The target is the ubiquitin-hydrolase Zn-finger-containing protein from Bradyrhizobium.

Target sequence: MRSVGEAPMKSERDGINPAVKPSGTGCVDCMASGRWWFHLRRCAACGYIGCCDSSPNQHASKHYAATGHPVITSFEPGEHWFYDYRTEQPFAGPKLHPPHAHPPEQPVPGPAGAVPSNWQTLIRG

Starting minibinder sequence: QTAREILRELYRAVLEPSEHLAEEALEIVVELVEQLKAEGDEEAVEFAKKFFKTLMNSKYRLSIEEIKEMVLNFLDEMEREFGYDYLNQ

Predicted starting complex, target first:
Amino acid sequence: MRSVGEAPMKSERDGINPAVKPSGTGCVDCMASGRWWFHLRRCAACGYIGCCDSSPNQHASKHYAATGHPVITSFEPGEHWFYDYRTEQPFAGPKLHPPHAHPPEQPVPGPAGAVPSNWQTLIRG
Amino acid sequence: QTAREILRELYRAVLEPSEHLAEEALEIVVELVEQLKAEGDEEAVEFAKKFFKTLMNSKYRLSIEEIKEMVLNFLDEMEREFGYDYLNQ
């Protein structure tokens, strides 16, 4: 049975699955490798949380390169924009399965304890 | 809603700026990009996309006053180079 899912199908772009939950509140690959992130992005297709292009490791972009999943949305509190890597265009997307952002109390950059004191000199772009 | 009306919304955001000005501006610029594309102004679309990326990447190191200045410069360029009067109807 299709419930509220009809609305996501009418507003879906290739690479958006509104029912998929985010993987967690931090960058998956940073946490796995003992590294740190600046801002977080959510893959709209599979829910992978990866660090932004200003971060040293740029895991969100690497995720796109590895999977072909073309759409991210910001995972930062108060931000709602989507971005399509193929067209390089921001856009307004549908509501995704909550949560829509990391907790506002979560450190930025993060995670706590892994962020070097000179992190501002390490931000890309 | 027209691109001019969205630009006026952006102007209003800088008149009484909050600590969240950059995030508000980014959301308004998303609406602007979509509307400019719908109006067929591809050069303005590319300019607005560039502004979005510039603001998104630089906001963490800018004061509210610096963000206000960036937005005002963008609004002036949209009017001067693309013809979108944003101050009054």

All structures and binding effects described here are computed predictions, not experimental measurements.

The first mutant carries R61Y, at a binder loop residue with no consistent target contact. The predicted effect is negative, and the starting design remains the current lead. Y61 only grazes target I123, although binder Y60 gains packing and a hydrogen bond with target H39. These contacts do not explain the decline.

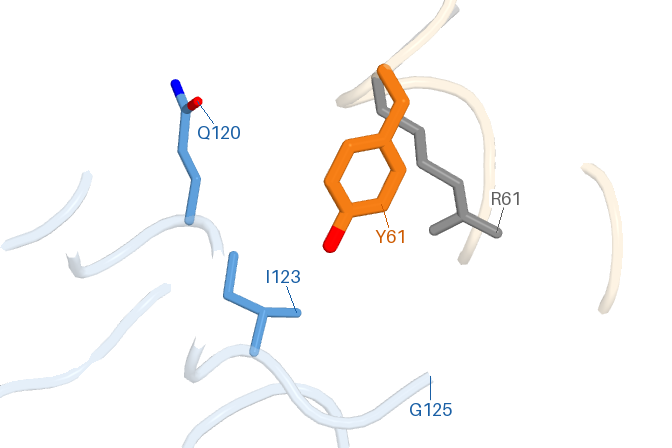
R61Y near target Q120, I123 and G125, with the old side chain in gray, the new one in orange and target residues in blue. Throughout, dashed lines are the polar contacts of just the one model drawn; the description keeps to bonds found in a majority of the models.

V33A shortens a helix 2 side chain that rests against target Q89. Predicted binding is about the same, and the substitution is not kept. A33 hardly reaches Q89, and binder K37 loses its hydrogen bond to that residue, suggesting that neither contact contributes much.

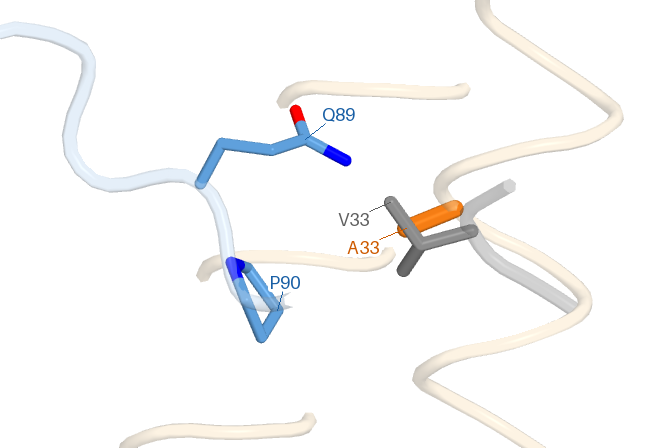
V33A beside target Q89 and P90.

The next mutant combines K37E, R61G and L62E. Binder K37 hydrogen-bonds to target Q89, while the two loop residues have no stable partner. This mutant is predicted to bind more tightly and becomes the current lead. E37 keeps the hydrogen bond, and G61 and E62 brush target F38 and H39, respectively. Binder L26, V33 and F52 gain packing on target W81, P90 and Y83, respectively, while some contacts disappear, including the salt bridge from binder K59 to target E79. Better nonpolar packing may underlie the gain, but no single substitution can be credited.

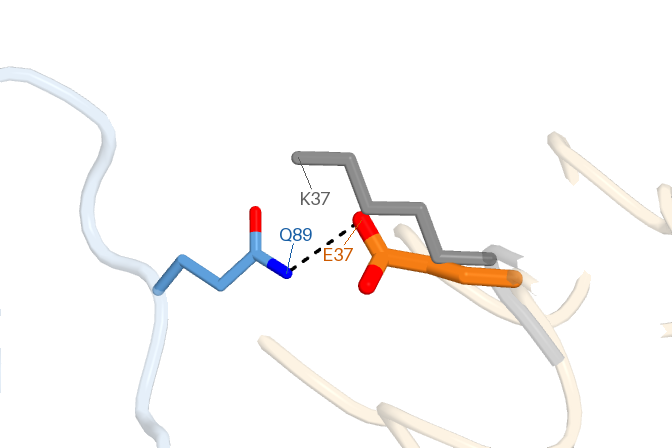
K37E beside target Q89.

K49Y, G61M and E62N are introduced together. K49, in helix 3, hydrogen-bonds to the backbone of target T87 and lies against Q89, while G61 and E62 skim target F38 and H39. The predicted effect is neutral, so the current lead stands. Y49 packs against target Y83 and P90, M61 reaches target W119, Q120 and I123, and N62 has no lasting contact. The added packing may be offset by the loss of hydrogen bonds to target T87 and Q89.

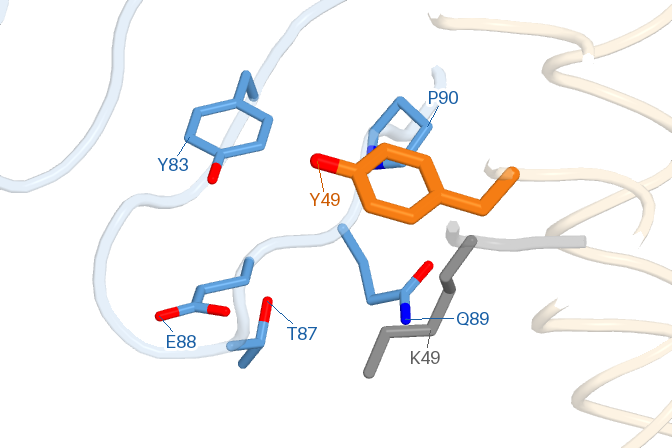
K49Y among target Y83, T87, E88, Q89 and P90.

E23K, V33G and K59R alter three separate contacts: E23 with target G78 and E79, V33 with target Q89 and P90, and K59 with target I123 and G125. The mutant is expected to be a weaker binder and is dropped. K23 forms a salt bridge with target E79 and a hydrogen bond to the P77 backbone, but G33 loses contact and R59 only brushes target F38. Lost packing, perhaps with glycine destabilizing the helix, could outweigh the new polar interactions.

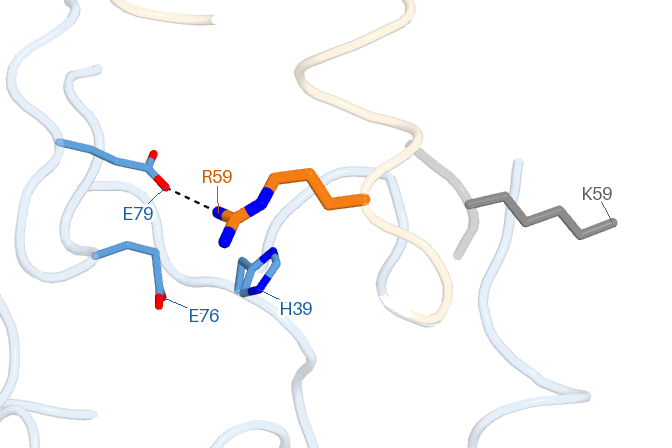
K59R near target H39, E76 and E79, with the old binder superimposed on the new pose.

E27I replaces a helix 2 glutamate that hydrogen-bonds to the backbone of target H80 and W81 and leans on H80. Predicted binding is weaker, and E27 stays. I27 still touches H80, but its hydrocarbon side chain cannot form hydrogen bonds, which is the likely cost. Binder V33 and K49 also lose their packing against target Q89.

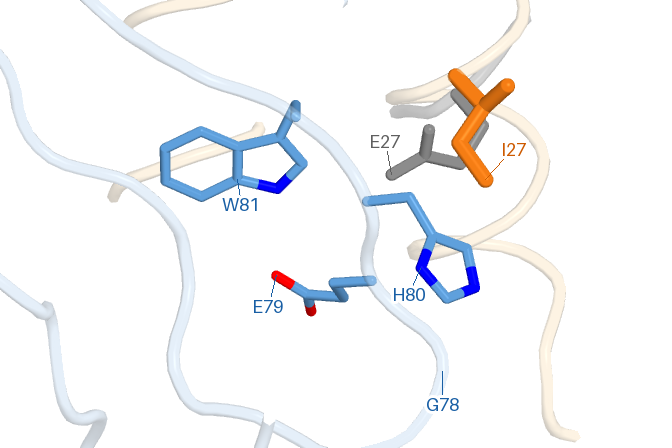
E27I beside target G78, E79, H80 and W81.

F52L changes the helix 3 phenylalanine that sits against target W81, Y83 and P90. The predicted effect is strongly negative, and the substitution is discarded. The mutant cannot be placed on the target with confidence. Leucine is hydrophobic too, so this patch probably needs the larger, flat face of an aromatic ring, which suits both aromatic neighbors and proline.

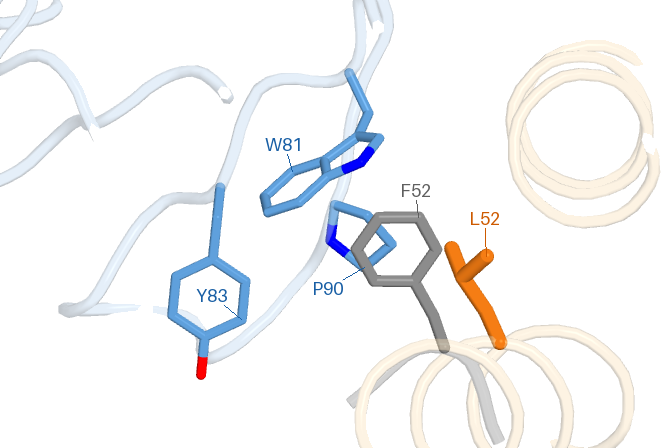
F52L against target W81, Y83 and P90.

Another mutant joins E23D, F52L and Y60L. In the current lead, E23 meets target G78 and E79, F52 covers the W81, Y83 and P90 patch, and Y60 grazes target F38. The mutant is predicted to bind far more weakly and is not kept. No reliable binding mode emerges. F52L alone has a similar effect, so little can be inferred about the other two substitutions.

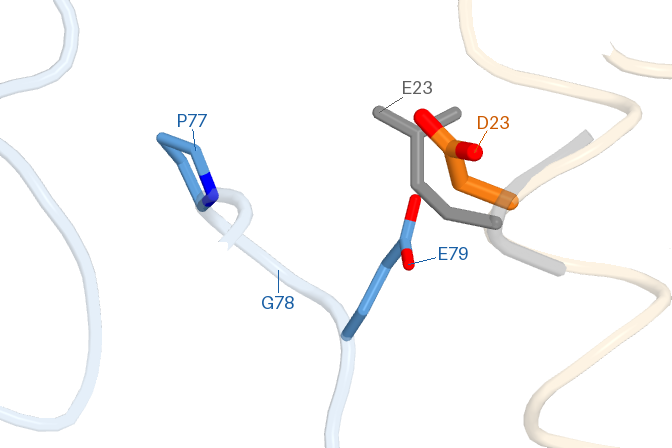
E23D near target P77, G78 and E79.

E27Q, E37R and M56Q come next. E27 bonds to the target H80 and W81 backbone, and E37 to target Q89. M56 packs against target W81 and Y83, and its backbone hydrogen-bonds to target R41. Predicted binding is much weaker, leaving the current lead in place. The binder shifts, with Q27 bonding only to the W81 backbone, R37 merely resting on Q89, and Q56 touching only W81. Binder F52 also loses target Y83. Weaker backbone anchoring and a polar side chain on the aromatic patch may both contribute.

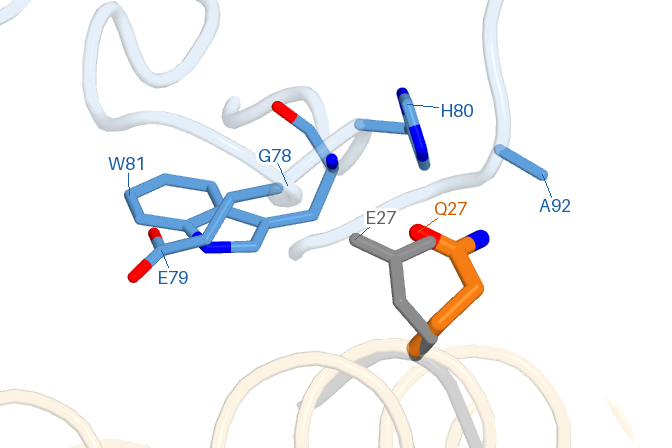
E27Q with target G78, E79, H80, W81 and A92.

L26R, E37D and F52I affect, respectively, a contact with target W81, the hydrogen bond to target Q89, and the packing across target W81, Y83 and P90. This mutant is expected to be a far weaker binder and is set aside. Its position on the target is too uncertain to assign contacts. Loss of the F52 ring is a plausible cause, as with F52L, though a charge beside W81 or the shorter D37 could add to it.

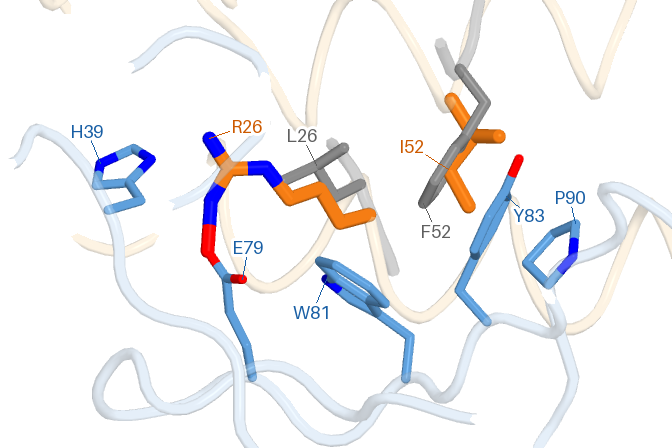
F52I and L26R with target H39, E79, W81, Y83 and P90.

Y60H exchanges a loop tyrosine that makes only glancing contact with target F38. Predicted binding is essentially unchanged, and Y60 is retained. H60 has no persistent partner, which suggests that this position adds little to the interface of the current lead.

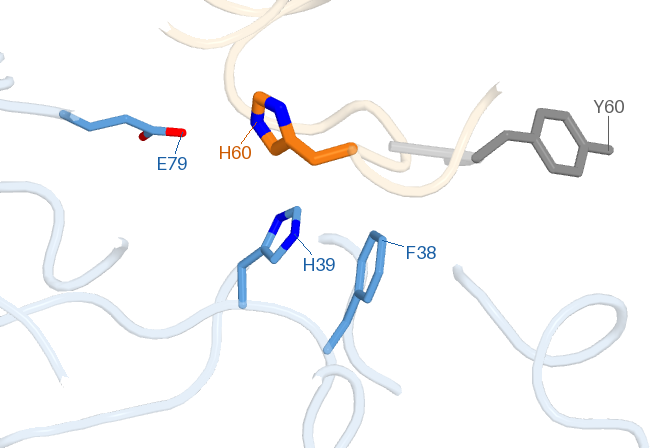
Y60H near target F38, H39 and E79, with the old binder superimposed on the new pose.

K53M replaces a helix 3 lysine that forms a salt bridge with target E88. The predicted effect is large and negative, so K53 stays. M53 settles against target Y83, while binder F52 loses Y83 and the backbone of binder M56 loses its bond to target R41. The lysine probably supplies a valuable charge pair, and methionine may also disturb its neighbors by competing for Y83.

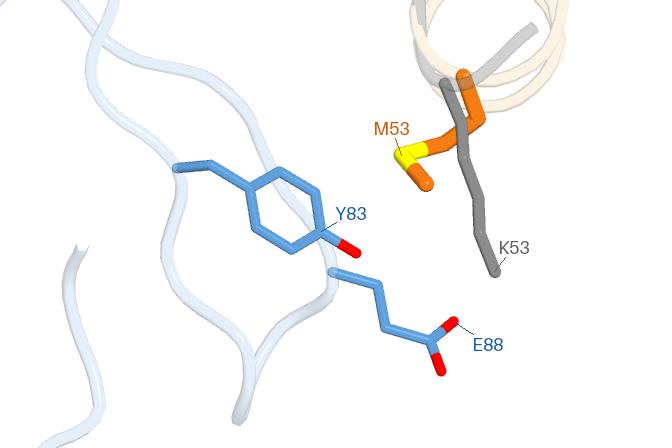
K53M beside target Y83 and E88.

E34P changes a helix 2 residue that hydrogen-bonds to the backbone of target A92. The mutant is predicted to bind about as tightly as the current lead and is not adopted. P34 makes no regular contact, while binder V30 gains packing on target W81. The A92 bond appears dispensable, and proline seems tolerated here despite its tendency to disrupt helices.

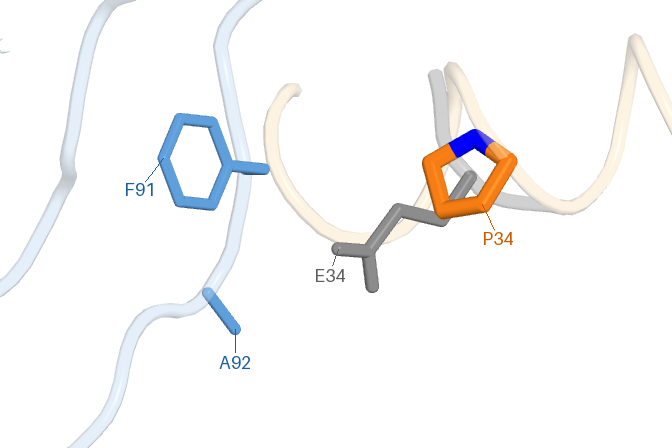
E34P near target F91 and A92.

G61R returns the starting arginine to a loop position where glycine lightly touches target F38. The predicted effect is positive, and this mutant becomes the current lead. R61 now packs against target H39 and forms a salt bridge with target E79, which probably outweighs repulsion from nearby target R41. Neither the tyrosine nor the methionine tried here can make that charge pair. Since R61 has no stable contact in the starting design, its role seems to depend on K37E, L62E or both.

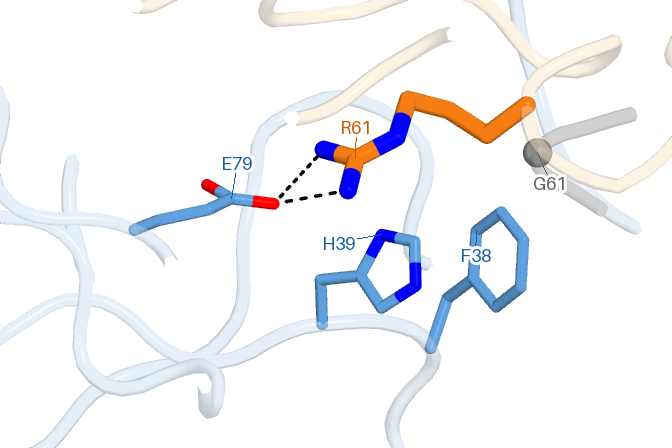
G61R with target F38, H39 and E79.

E27F, F52M and R61K are made on this new background. The old residues engage the target at the H80 and W81 backbone, at the W81, Y83 and P90 patch, and at H39 and E79, respectively. The mutant is predicted to bind much more weakly and is rejected. In a shifted pose, F27 lies on target W81, F91 and A92 without the hydrogen bonds, M52 keeps only P90, and K61 just reaches target F38. Three sets of contacts change at once, so their shares of the loss cannot be separated.

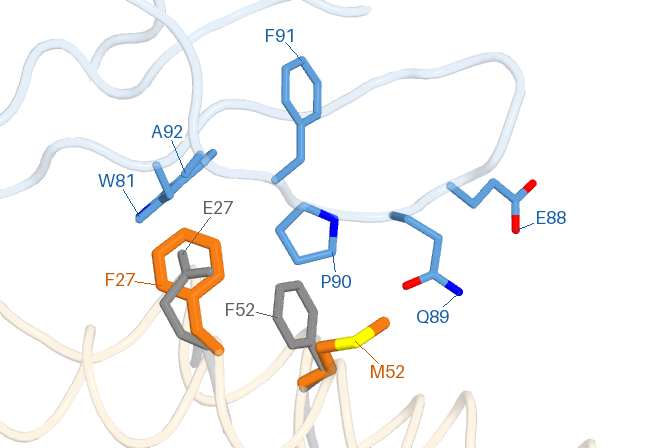
E27F and F52M with target W81, E88, Q89, P90, F91 and A92, with the old binder superimposed on the new pose.

E23Q, F52E and K53I replace a glutamate lying against the like-charged target E79, the ring on the aromatic patch, and the lysine paired with target E88. Predicted binding is far weaker, and the current lead holds. No dependable complex is obtained. Any relief of repulsion at position 23 is probably overwhelmed by placing a carboxylate on a nonpolar surface and removing the salt bridge.

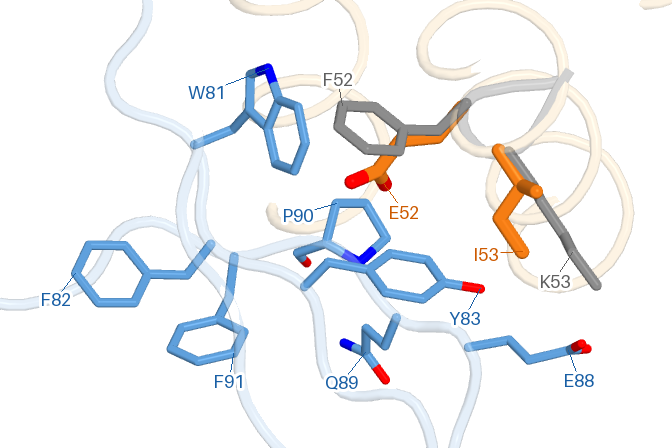
F52E and K53I with target W81, F82, Y83 and E88 through F91, with the mutant superimposed on the earlier design's pose.

L26F, V30W and M56W put aromatic rings at three nonpolar positions. L26 contacts target W81, V30 contacts target F91, and M56 contacts target W81, Y83 and, through its backbone, R41. The mutant is expected to be a much weaker binder and is not carried forward. It has no well-defined position on the target. The bulkier side chains may overcrowd a surface that is already closely packed.

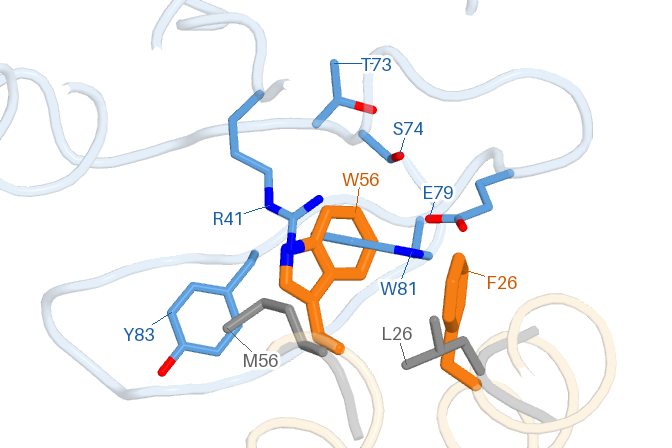
M56W and L26F with target R41, T73, S74, E79, W81 and Y83, with the mutant superimposed on the earlier design's pose.

The best design overall is the G61R mutant, which differs from the start only by K37E and L62E. It is predicted to bind far more tightly than the starting design, and its interface is modelled with confidence.

Final sequence: QTAREILRELYRAVLEPSEHLAEEALEIVVELVEQLEAEGDEEAVEFAKKFFKTLMNSKYRESIEEIKEMVLNFLDEMEREFGYDYLNQ

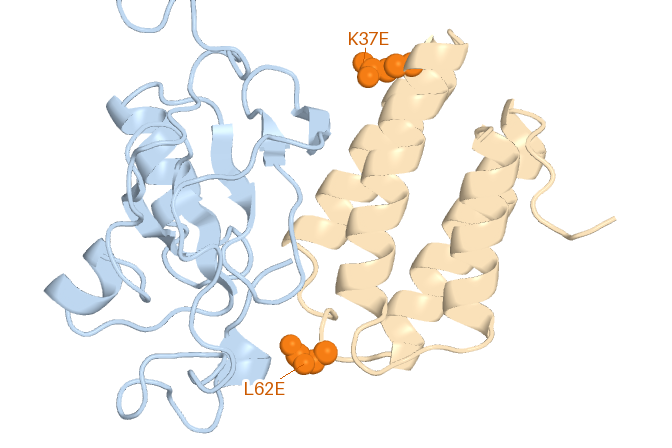
The final complex, with the target in pale blue, the binder in pale orange and side chains that differ from the start as orange spheres.

The predictions favor a binder that covers target W81, Y83 and P90 with a phenylalanine at position 52, supported by moderately sized nonpolar side chains at 26, 30 and 56. Around this core, they favor a glutamate at 27 for the target H80 and W81 backbone, a lysine at 53 for target E88, and an arginine at 61 for target H39 and E79. Glutamates at 37 and 62 are favored as a pair, though their separate contributions are unresolved. Binder positions 33, 34 and 60 each tolerate the single substitution tried.

The predictions argue against removing the ring at 52 or trading E27 or K53 for a hydrophobic residue. On the less direct evidence of combined substitutions, they also disfavor polar side chains on the aromatic patch and enlarging positions 26, 30 and 56 together.